Engineer: The target is a transposase IS200-like domain-containing protein from Bacteroidota, possibly just one domain of it: MKLQDGDLFHVYNRGNNSQKIFFERANYLYFLRKVGSELIPFADILCYCLMPNHFHFLLRPKNGVDEEYHPLSFAIGNLISSYSQAMNRRYHRSGSFFQQGTKAKLLTKDGYYAYTCFQYIHWNPVAARIVQELHQWPYSSYCDYAGLRNGKLPSKEWAFRLLDVTSDPAQFIEDSEGFRDWSFDLSRIY

The starting design, and our first template, is a 64-residue minibinder: MSFFEFLRRLLFGSSFSFREFFKEFREAFKELAREHGGENSPFLKRFSFEIFFEVIELLEESSR

Predicted starting complex, target first:
């Protein structure tokens, strides 16, 4: 996949044989720290969701200098490899945790698919019936937009500018709830 | 706003932000469903999903 600065990408991967890649809170937090150190230099993260056996990001690449290879591609690979190595050491395993080839799907620049992808990513835990409400899943960016957490990982200003996501937390919660009836069906598109 | 008014504004150059577009679509479709006695119908909710993405496809093709 060719990553270009300023485009929007749905970036996702899944565990081998759909096995869990996150077993406990410490694993999720470790992965997010690695995302902060490895991906932020080369991407703005508009939103994310870590699921027990897969993850989703909506990314805006930045700081690309090579026409053939964007440094974000290498950063994603390093993130996957280093996390797998850490988990192998912690749980006395070998091999890769993830399927080969992290997917990166270009979204249209008009923003309609990017906005609905933003909603899809946050709705994943409810659609999977892991929780009943969006705020109950701590491993997505939803709570940062909803005013329930002040994490620095999501680039909220880019979501406000590019996707017209509201900066008002109460309105954000209401807007997000508008997708509840479609939450299961969105997986047919993404 | 009525669903037909929503379509007319869309076709004749009113710009919506992405968030406004979604909100206006939902309200317009909800009103259409009320007029046909089906606002809570699972069929109409599924149908709104299908129409929404057909409209998005048309908008993205025409913006080229």
């Amino acid at each position: 996949m060719k990553l270009q600065d300023g485009d929007l990408f749905h970036v996702y991967n899944r565990g081998n044989n759909s096995q869990k890649i996150f077993f406990e809170r410490a694993n999720y937090l470790y992965f997010l720290r690695k995302v902060g150190s490895e991906l932020i230099p080369f991407a703005d993260i508009l939103c994310y969701c870590l699921m027990p056996n897969h993850f989703h990001f909506l990314l805006r690449p930045k700081n690309g200098v090579d026409e053939e290879y964007h440094p974000l591609s290498f950063a994603i690979g390093n993130l996957i490899s280093s996390y797998s190595q850490a988990m192998n050491r912690r749980y006395h395993r070998s091999g890769s945790f993830f399927q080969q080839g992290t997917k990166a799907k270009l979204l249209t620049k008009d923003g309609y698919y990017a906005y609905t992808c933003f909603q899809y990513i946050h709705w994943n835990p409810v659609a999977a019936r892991i929780v009943q409400e969006l705020h109950q899943w701590p491993y997505s960016s939803y709570c940062d937009y909803a005013g329930l957490r002040n994490g620095k990982l999501p680039s909220k200003e880019w979501a406000f500018r590019l996707l017209d996501v509201t900066s008002d937390p109460a309105q954000f919660i209401e807007d997000s709830e508008g997708f509840r009836d479609w939450s299961f069906d969105l997986s047919r598109i993404y | 706003m009525s669903f037909f008014e929503f379509l007319r504004r869309l076709l004749f150059g009113s710009s919506f932000s992405f968030r406004e577009f979604f909100k206006e679509f939902r309200e317009a479709f909800k009103e259409l469903a009320r007029e046909h006695g089906g606002e809570n119908s699972p069929f109409l909710k599924r149908f709104s999903f299908e129409i929404f993405f057909e409209v998005i496809e048309l908008l993205e093709e025409s913006s080229r």

What does the site look like?

Analyst: It is mostly helical, with aromatic and aliphatic residues such as Y112, Y113, Y115, W182, L186 and I189, alongside the charged D110, D164, D175, D181, D185 and R188. The binder meets it with its second and third helices and a loop. Residues numbered above 100 are the target's, and the rest are the binder's. All structures and binding effects here are computed predictions, not experimental findings.

Engineer: What happens with K to H at position 23?

Analyst: The calculation has no real preference, so the template stays. K23, on the second helix, only grazes Q171 and D175, and histidine makes no lasting contact. There seems little to lose here.

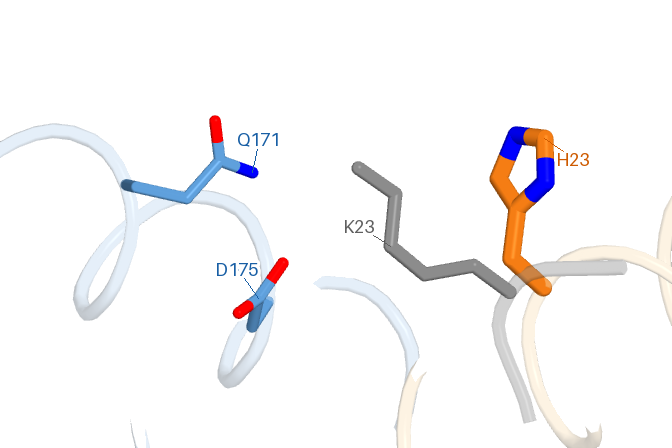
K to H at position 23 near Q171 and D175, with the old side chain gray, the new one orange and target residues blue. Throughout, dashed lines are the polar contacts of just the one model drawn; some don't hold up in repeat predictions, and the text doesn't count them.

Engineer: How about K to L at position 45, F to R at 49 and F to Y at 53?

Analyst: That variant is a poorer predicted binder, and the model cannot place it reliably. In the template's third helix, K45 pairs with D181, while F49 and F53 cover a greasy patch around L186 and I189. Losing a salt bridge or bringing polar groups onto that patch could each be responsible.

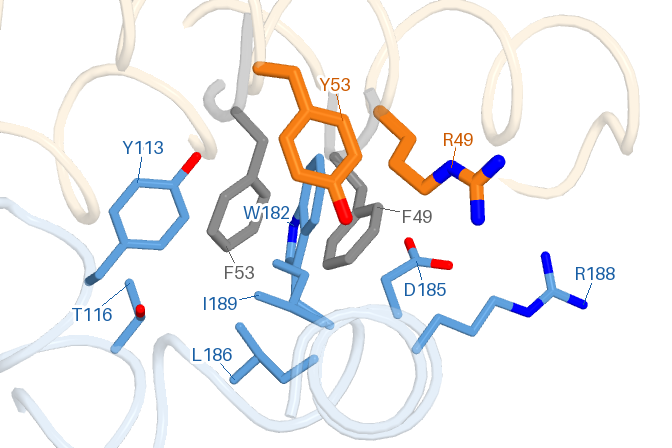
F to Y at position 53 and F to R at 49, with Y113, W182, L186 and I189.

Engineer: And E to R at position 50, F to D at 52 and E to K at 57?

Analyst: The calculation disfavors them, leaving the binder's position uncertain. E50 forms a salt bridge with R188, F52 rests against T116 and W182, and E57 hydrogen-bonds to Y113. Arginine might repel R188, and aspartate would be costly to bury beside W182, but the effects cannot be separated.

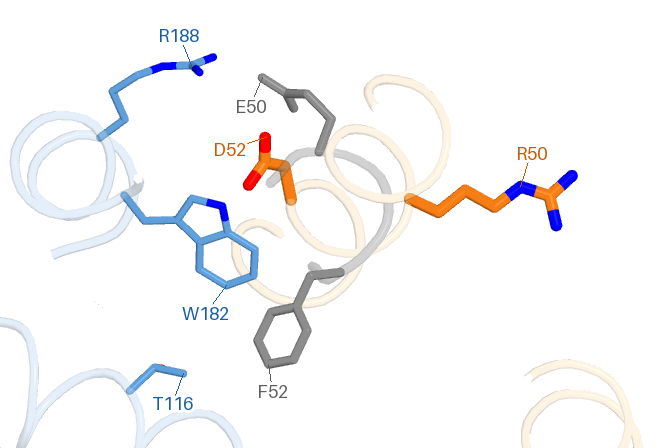
F to D at position 52 and E to R at 50, overlaid on the template's pose, with T116, W182 and R188.

Engineer: What does R to Y at position 19 do?

Analyst: It is expected to hurt. R19, early in the second helix, forms a salt bridge with D175 and hydrogen-bonds to the backbone of D164. The tyrosine variant has no dependable binding arrangement, probably because a neutral ring cannot supply the charge this acidic corner suits.

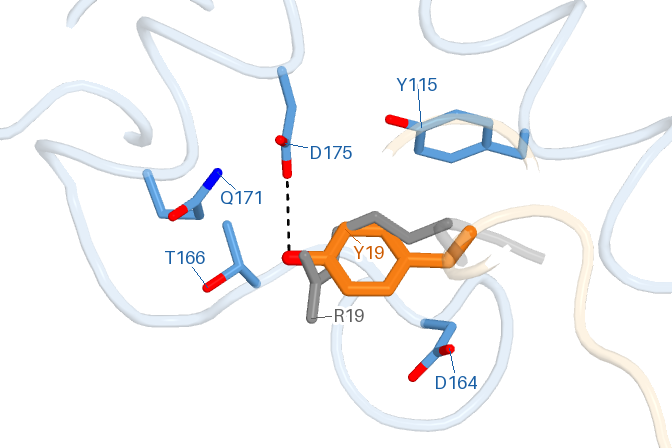
R to Y at position 19, with Y115, D164, T166 and D175.

Engineer: Take F to N at position 18, R to S at 26 and F to W at 53.

Analyst: Together they give a poorer predicted binder, with no trustworthy placement. F18 lies against G111, Y112, Y115 and L163, and R26 hydrogen-bonds to the backbone of G178. Asparagine offers less nonpolar surface, serine has less reach, and tryptophan may crowd the space F53 fills. Any could contribute.

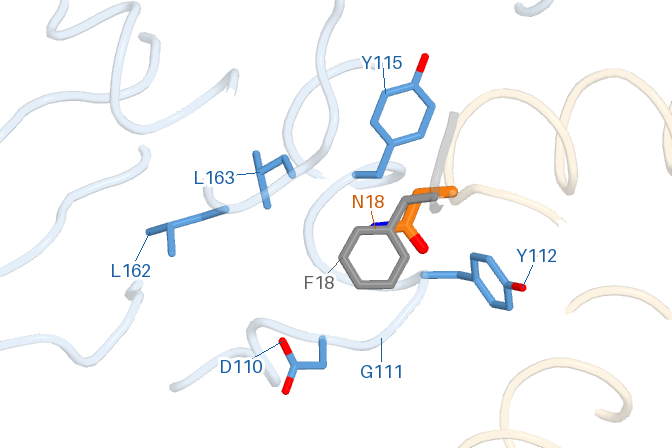
F to N at position 18, with G111, Y112, Y115 and L163.

Engineer: What about F to Y at position 52 with E to K at 57?

Analyst: The pair is favored by the calculation and becomes the template. Tyrosine keeps the ring against T116 and W182, while K57 gives up the hydrogen bond to Y113 and only brushes it. Elsewhere, R19 gains contact with Y115, R26 and F53 reach W182, and K45 loses its salt bridge. The closer fit around W182 may help, though neither replacement can be credited alone.

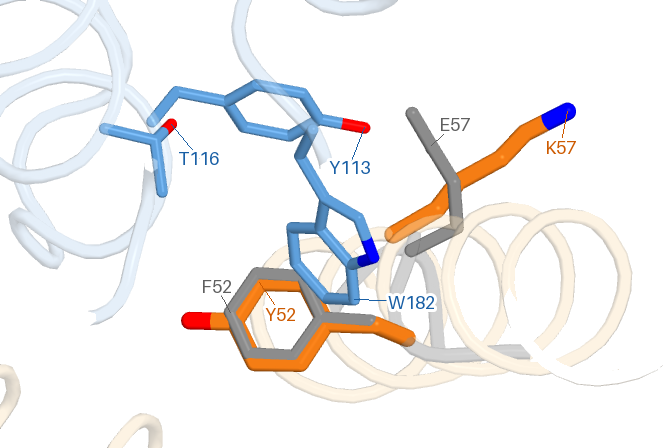
F to Y at position 52 and E to K at 57, with Y113, T116 and W182.

Engineer: How does R to D at position 19 fare?

Analyst: It is strongly disfavored by the calculation. R19 now forms salt bridges with both D164 and D175, whereas the aspartate variant cannot be positioned with confidence. A negative charge between these acids would plausibly turn attraction into repulsion.

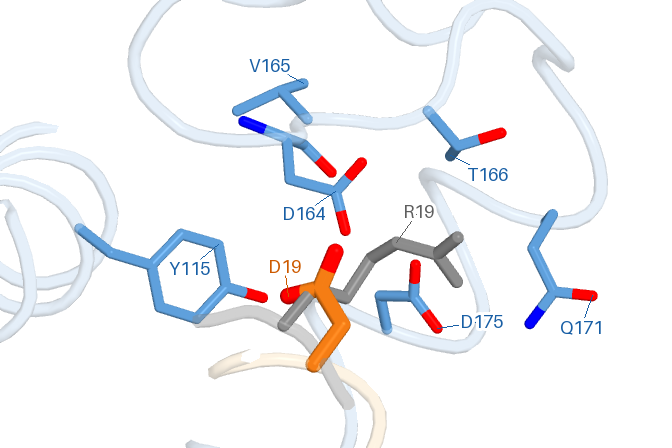
R to D at position 19, overlaid on the template's pose, with Y115, D164 and D175.

Engineer: And F to S at position 21?

Analyst: That makes a much poorer predicted binder. F21 leans on Y112 from the second helix, and with serine the model finds no reliable complex. The ring may both cover Y112 and support the binder's own core.

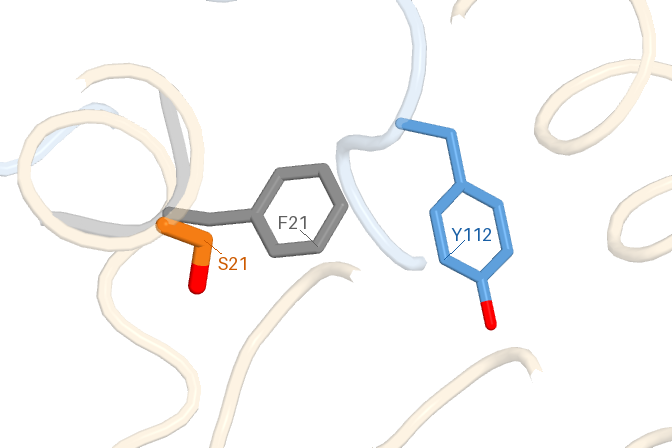
F to S at position 21, beside Y112.

Engineer: What comes of E to F at position 60 with S to G at 63?

Analyst: They are expected to hurt considerably. At the end of the third helix, E60 hydrogen-bonds to T108 and S63 to D110. Neither new side chain can do that, and the variant's placement is unresolved. A bulky ring may fit this polar edge badly, or glycine may loosen the helix.

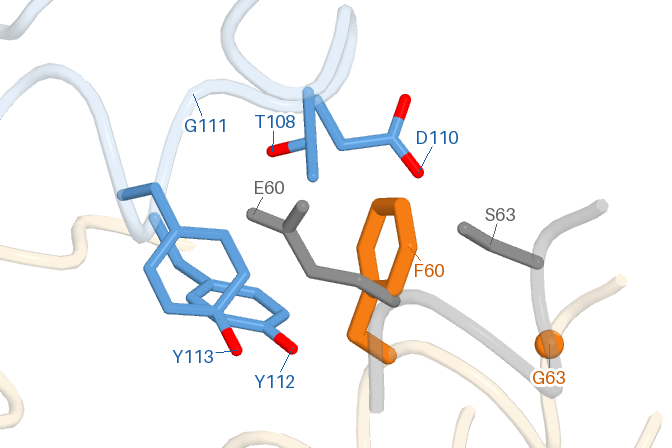
E to F at position 60 and S to G at 63, with T108, D110 and Y113.

Engineer: Consider R to Q at position 19, F to L at 21 and S to D at 48.

Analyst: The calculation strongly disfavors this variant and settles on no firm arrangement. It removes the charge facing D164 and D175, takes the ring away from Y112, and puts an acid where S48 skims W182. The first two echo earlier losses, but each one's share is unknown.

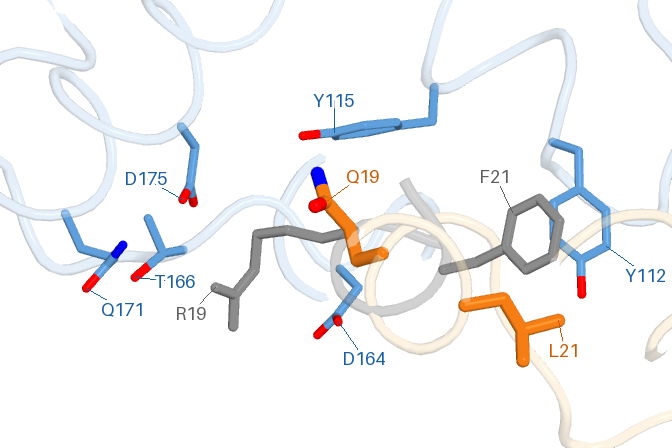
R to Q at position 19 and F to L at 21, overlaid on the template's pose, with Y112, D164 and D175.

Engineer: What about S to N at position 48 alone?

Analyst: It is a far poorer predicted binder, again without a reliable placement. The faint contact between S48 and W182 does not explain so large an effect. Perhaps this spot on the third helix has room only for a small side chain.

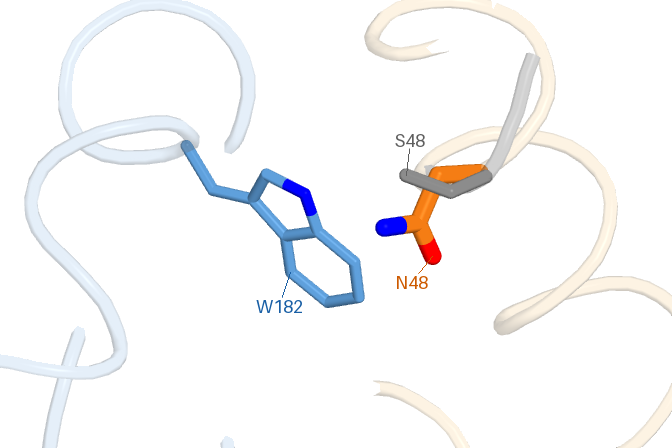
S to N at position 48, beside W182.

Engineer: And F to M at both positions 49 and 53, with S to D at 63?

Analyst: These are expected to hurt. M49 keeps W182, D185 and L186 but loses I189. M53 keeps Y113 and I189 but loses T116, W182 and L186. D63 drops the hydrogen bond to D110, though K45 regains its salt bridge. Flexible methionines seem to cover the patch less fully than rings, but the added acid may also matter.

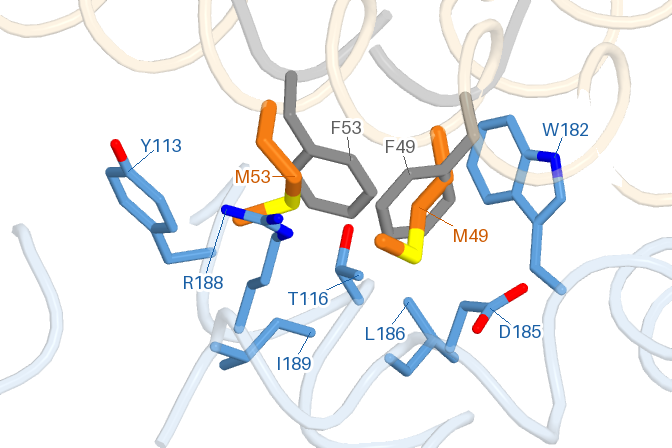
F to M at positions 49 and 53, with Y113, T116, W182, L186 and I189.

Engineer: What does S to T at position 17 do?

Analyst: It gives a much better predicted binder and is carried forward as the template. In the loop before the second helix, threonine touches and hydrogen-bonds to D164 just as serine does. Farther off, Y52 gains a hydrogen bond to T116 and F53 reaches Y190, while a few contacts lapse, including F53 with W182. The local contacts do not explain the gain, although the branched side chain may steady the loop.

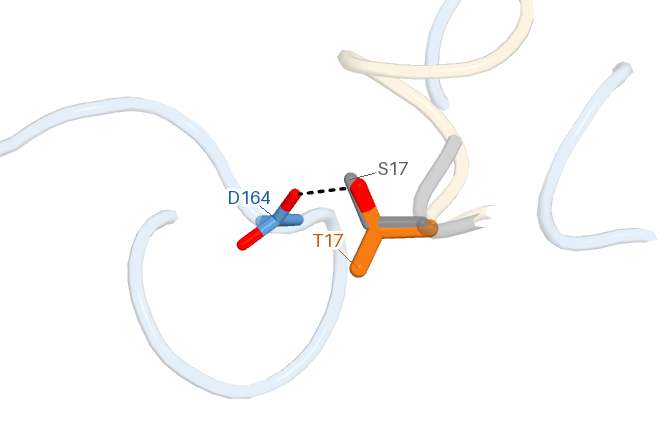
S to T at position 17, beside D164.

Engineer: How about F to P at position 18, E to S at 60 and S to L at 63?

Analyst: The calculation favors them, and this variant becomes the template. Proline keeps phenylalanine's contacts with G111, Y112, Y115 and L163, and its rigid ring often suits the start of a helix. E60 hydrogen-bonds to the backbone from G111 to Y113 but sits near the like charge of D110. S60 instead hydrogen-bonds to T108 and D110. S63 has no stable contact by now, and L63 just skims D110. R19 also trades its hydrogen bond to the D164 backbone for a main-chain one with L163. Relieved repulsion and a stiffer helix are both plausible, but neither is isolated.

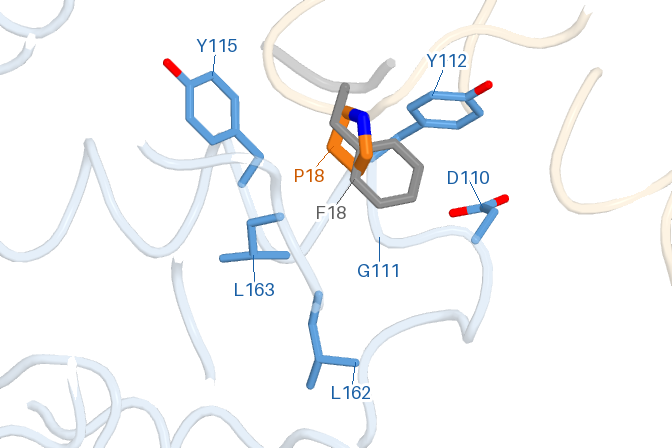
F to P at position 18, with G111, Y112, Y115 and L163.

Engineer: What happens with F to Q at position 21?

Analyst: It is expected to hurt badly. Glutamine still touches Y112, but Y52 loses T116 and S60 loses T108. Together with the serine result, this suggests that reaching Y112 is not enough, and that a large nonpolar ring helps seat the rest of the binder.

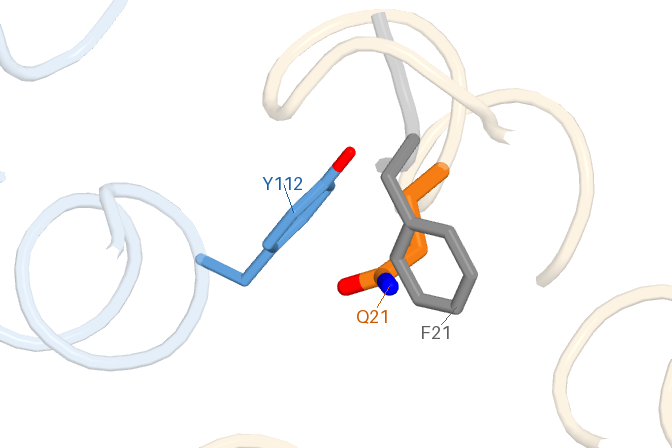
F to Q at position 21, beside Y112.

Engineer: And K to Q at position 45 with R to Q at 64?

Analyst: Predicted binding is about the same, so the template stands. K45 rests against D181 without a salt bridge, and glutamine lightly touches D181 and W182. Position 64, at the tail, has no lasting contact either way. Both charges appear dispensable.

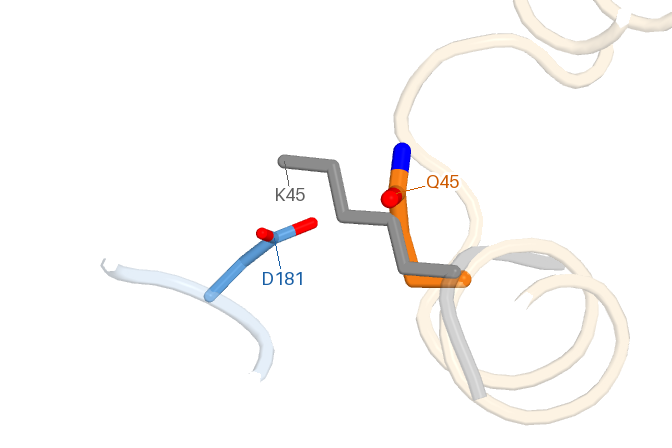
K to Q at position 45, beside D181.

Engineer: What of F to H at position 22, K to R at 23 and R to K at 26?

Analyst: This is a far poorer predicted binder. H22 keeps the contacts with Y115, G178, F179 and W182 and adds a hydrogen bond to the G178 backbone. R23 grazes D175 instead of Q171. K26, like R26, bonds to the G178 backbone, pairs with D181 and touches W182. P18 and R19 lose their hold on L163, and F53 loses W182, but other contacts appear, so the contacts explain the drop poorly.

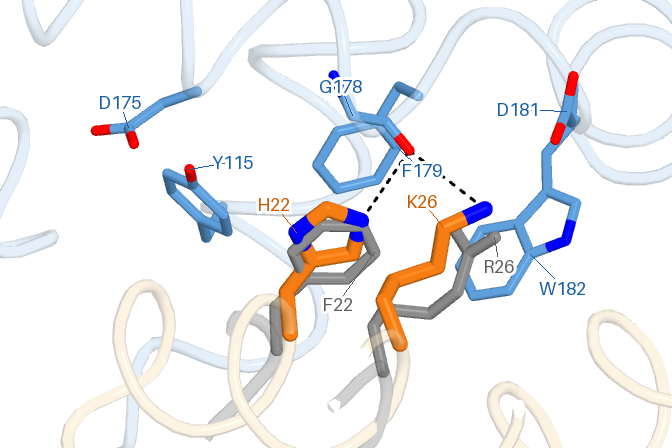
F to H at position 22 and R to K at 26, with Y115, G178, F179, D181 and W182.

Engineer: And F to H at position 22 and K to R at 23, with L to A at 59?

Analyst: The calculation rates this about level with the template, which is kept. H22 retains the same neighbors, R23 makes no lasting contact, and A59 still touches Y112. L10 gains Y112 and F25 gains W182, while F53 loses W182 and S60 loses T108. The first two replacements are tolerable here, which casts suspicion on lysine at 26 in the previous variant, unless A59 is compensating.

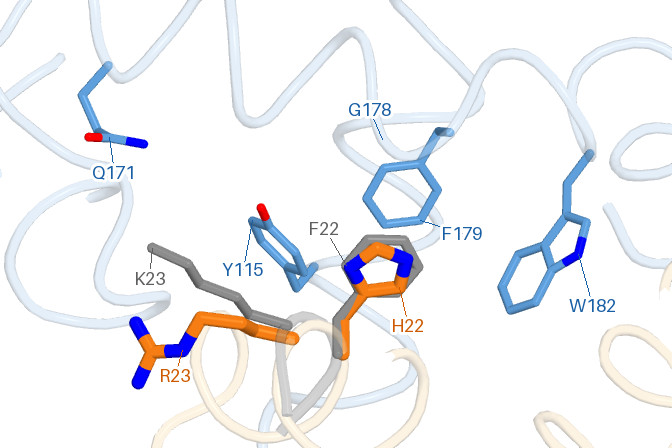
F to H at position 22 and K to R at 23, with Y115, Q171, G178, F179 and W182.

Engineer: Which design comes out best overall?

Analyst: The template carrying T17, P18, Y52, K57, S60 and L63. It is a much better predicted binder than the start, with a confidently modelled interface.

Its sequence is: MSFFEFLRRLLFGSSFTPREFFKEFREAFKELAREHGGENSPFLKRFSFEIYFEVIKLLSESLR

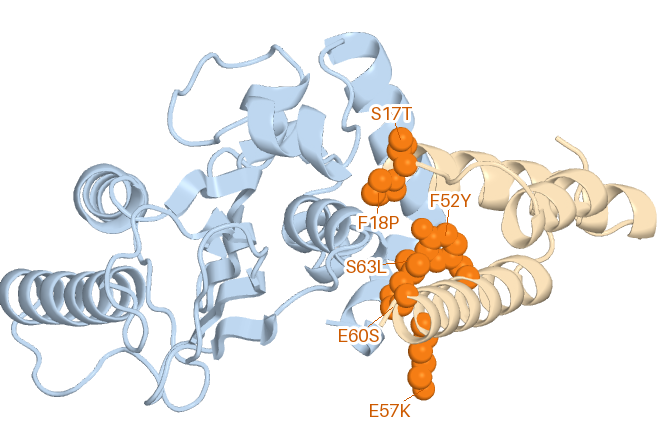
The final complex, with the target pale blue, the binder pale orange and side chains that differ from the start as orange spheres.

Engineer: So what does this target want from a binder?

Analyst: The predictions favor an aromatic face with well-placed polar edges. F21 covers Y112, a ring at 22 lies against Y115 and F179, and F49, Y52 and F53 cover the surface around T116, W182, L186 and I189. R19 suits the acids D164 and D175, and threonine beside D164 is preferred to serine at 17. With less certainty, they support arginine at 26, glutamate at 50 facing R188, and proline at 18 combined with serine at 60 and leucine at 63.

Positions 23, 45 and 64 look tolerant. The calculations argue against losing the positive charge at 19, putting polar side chains at 21 or enlarging S48. From combined replacements only, they also caution against exchanging the phenylalanines at 49 and 53, or placing an acid at 52 or a bulky ring at 60.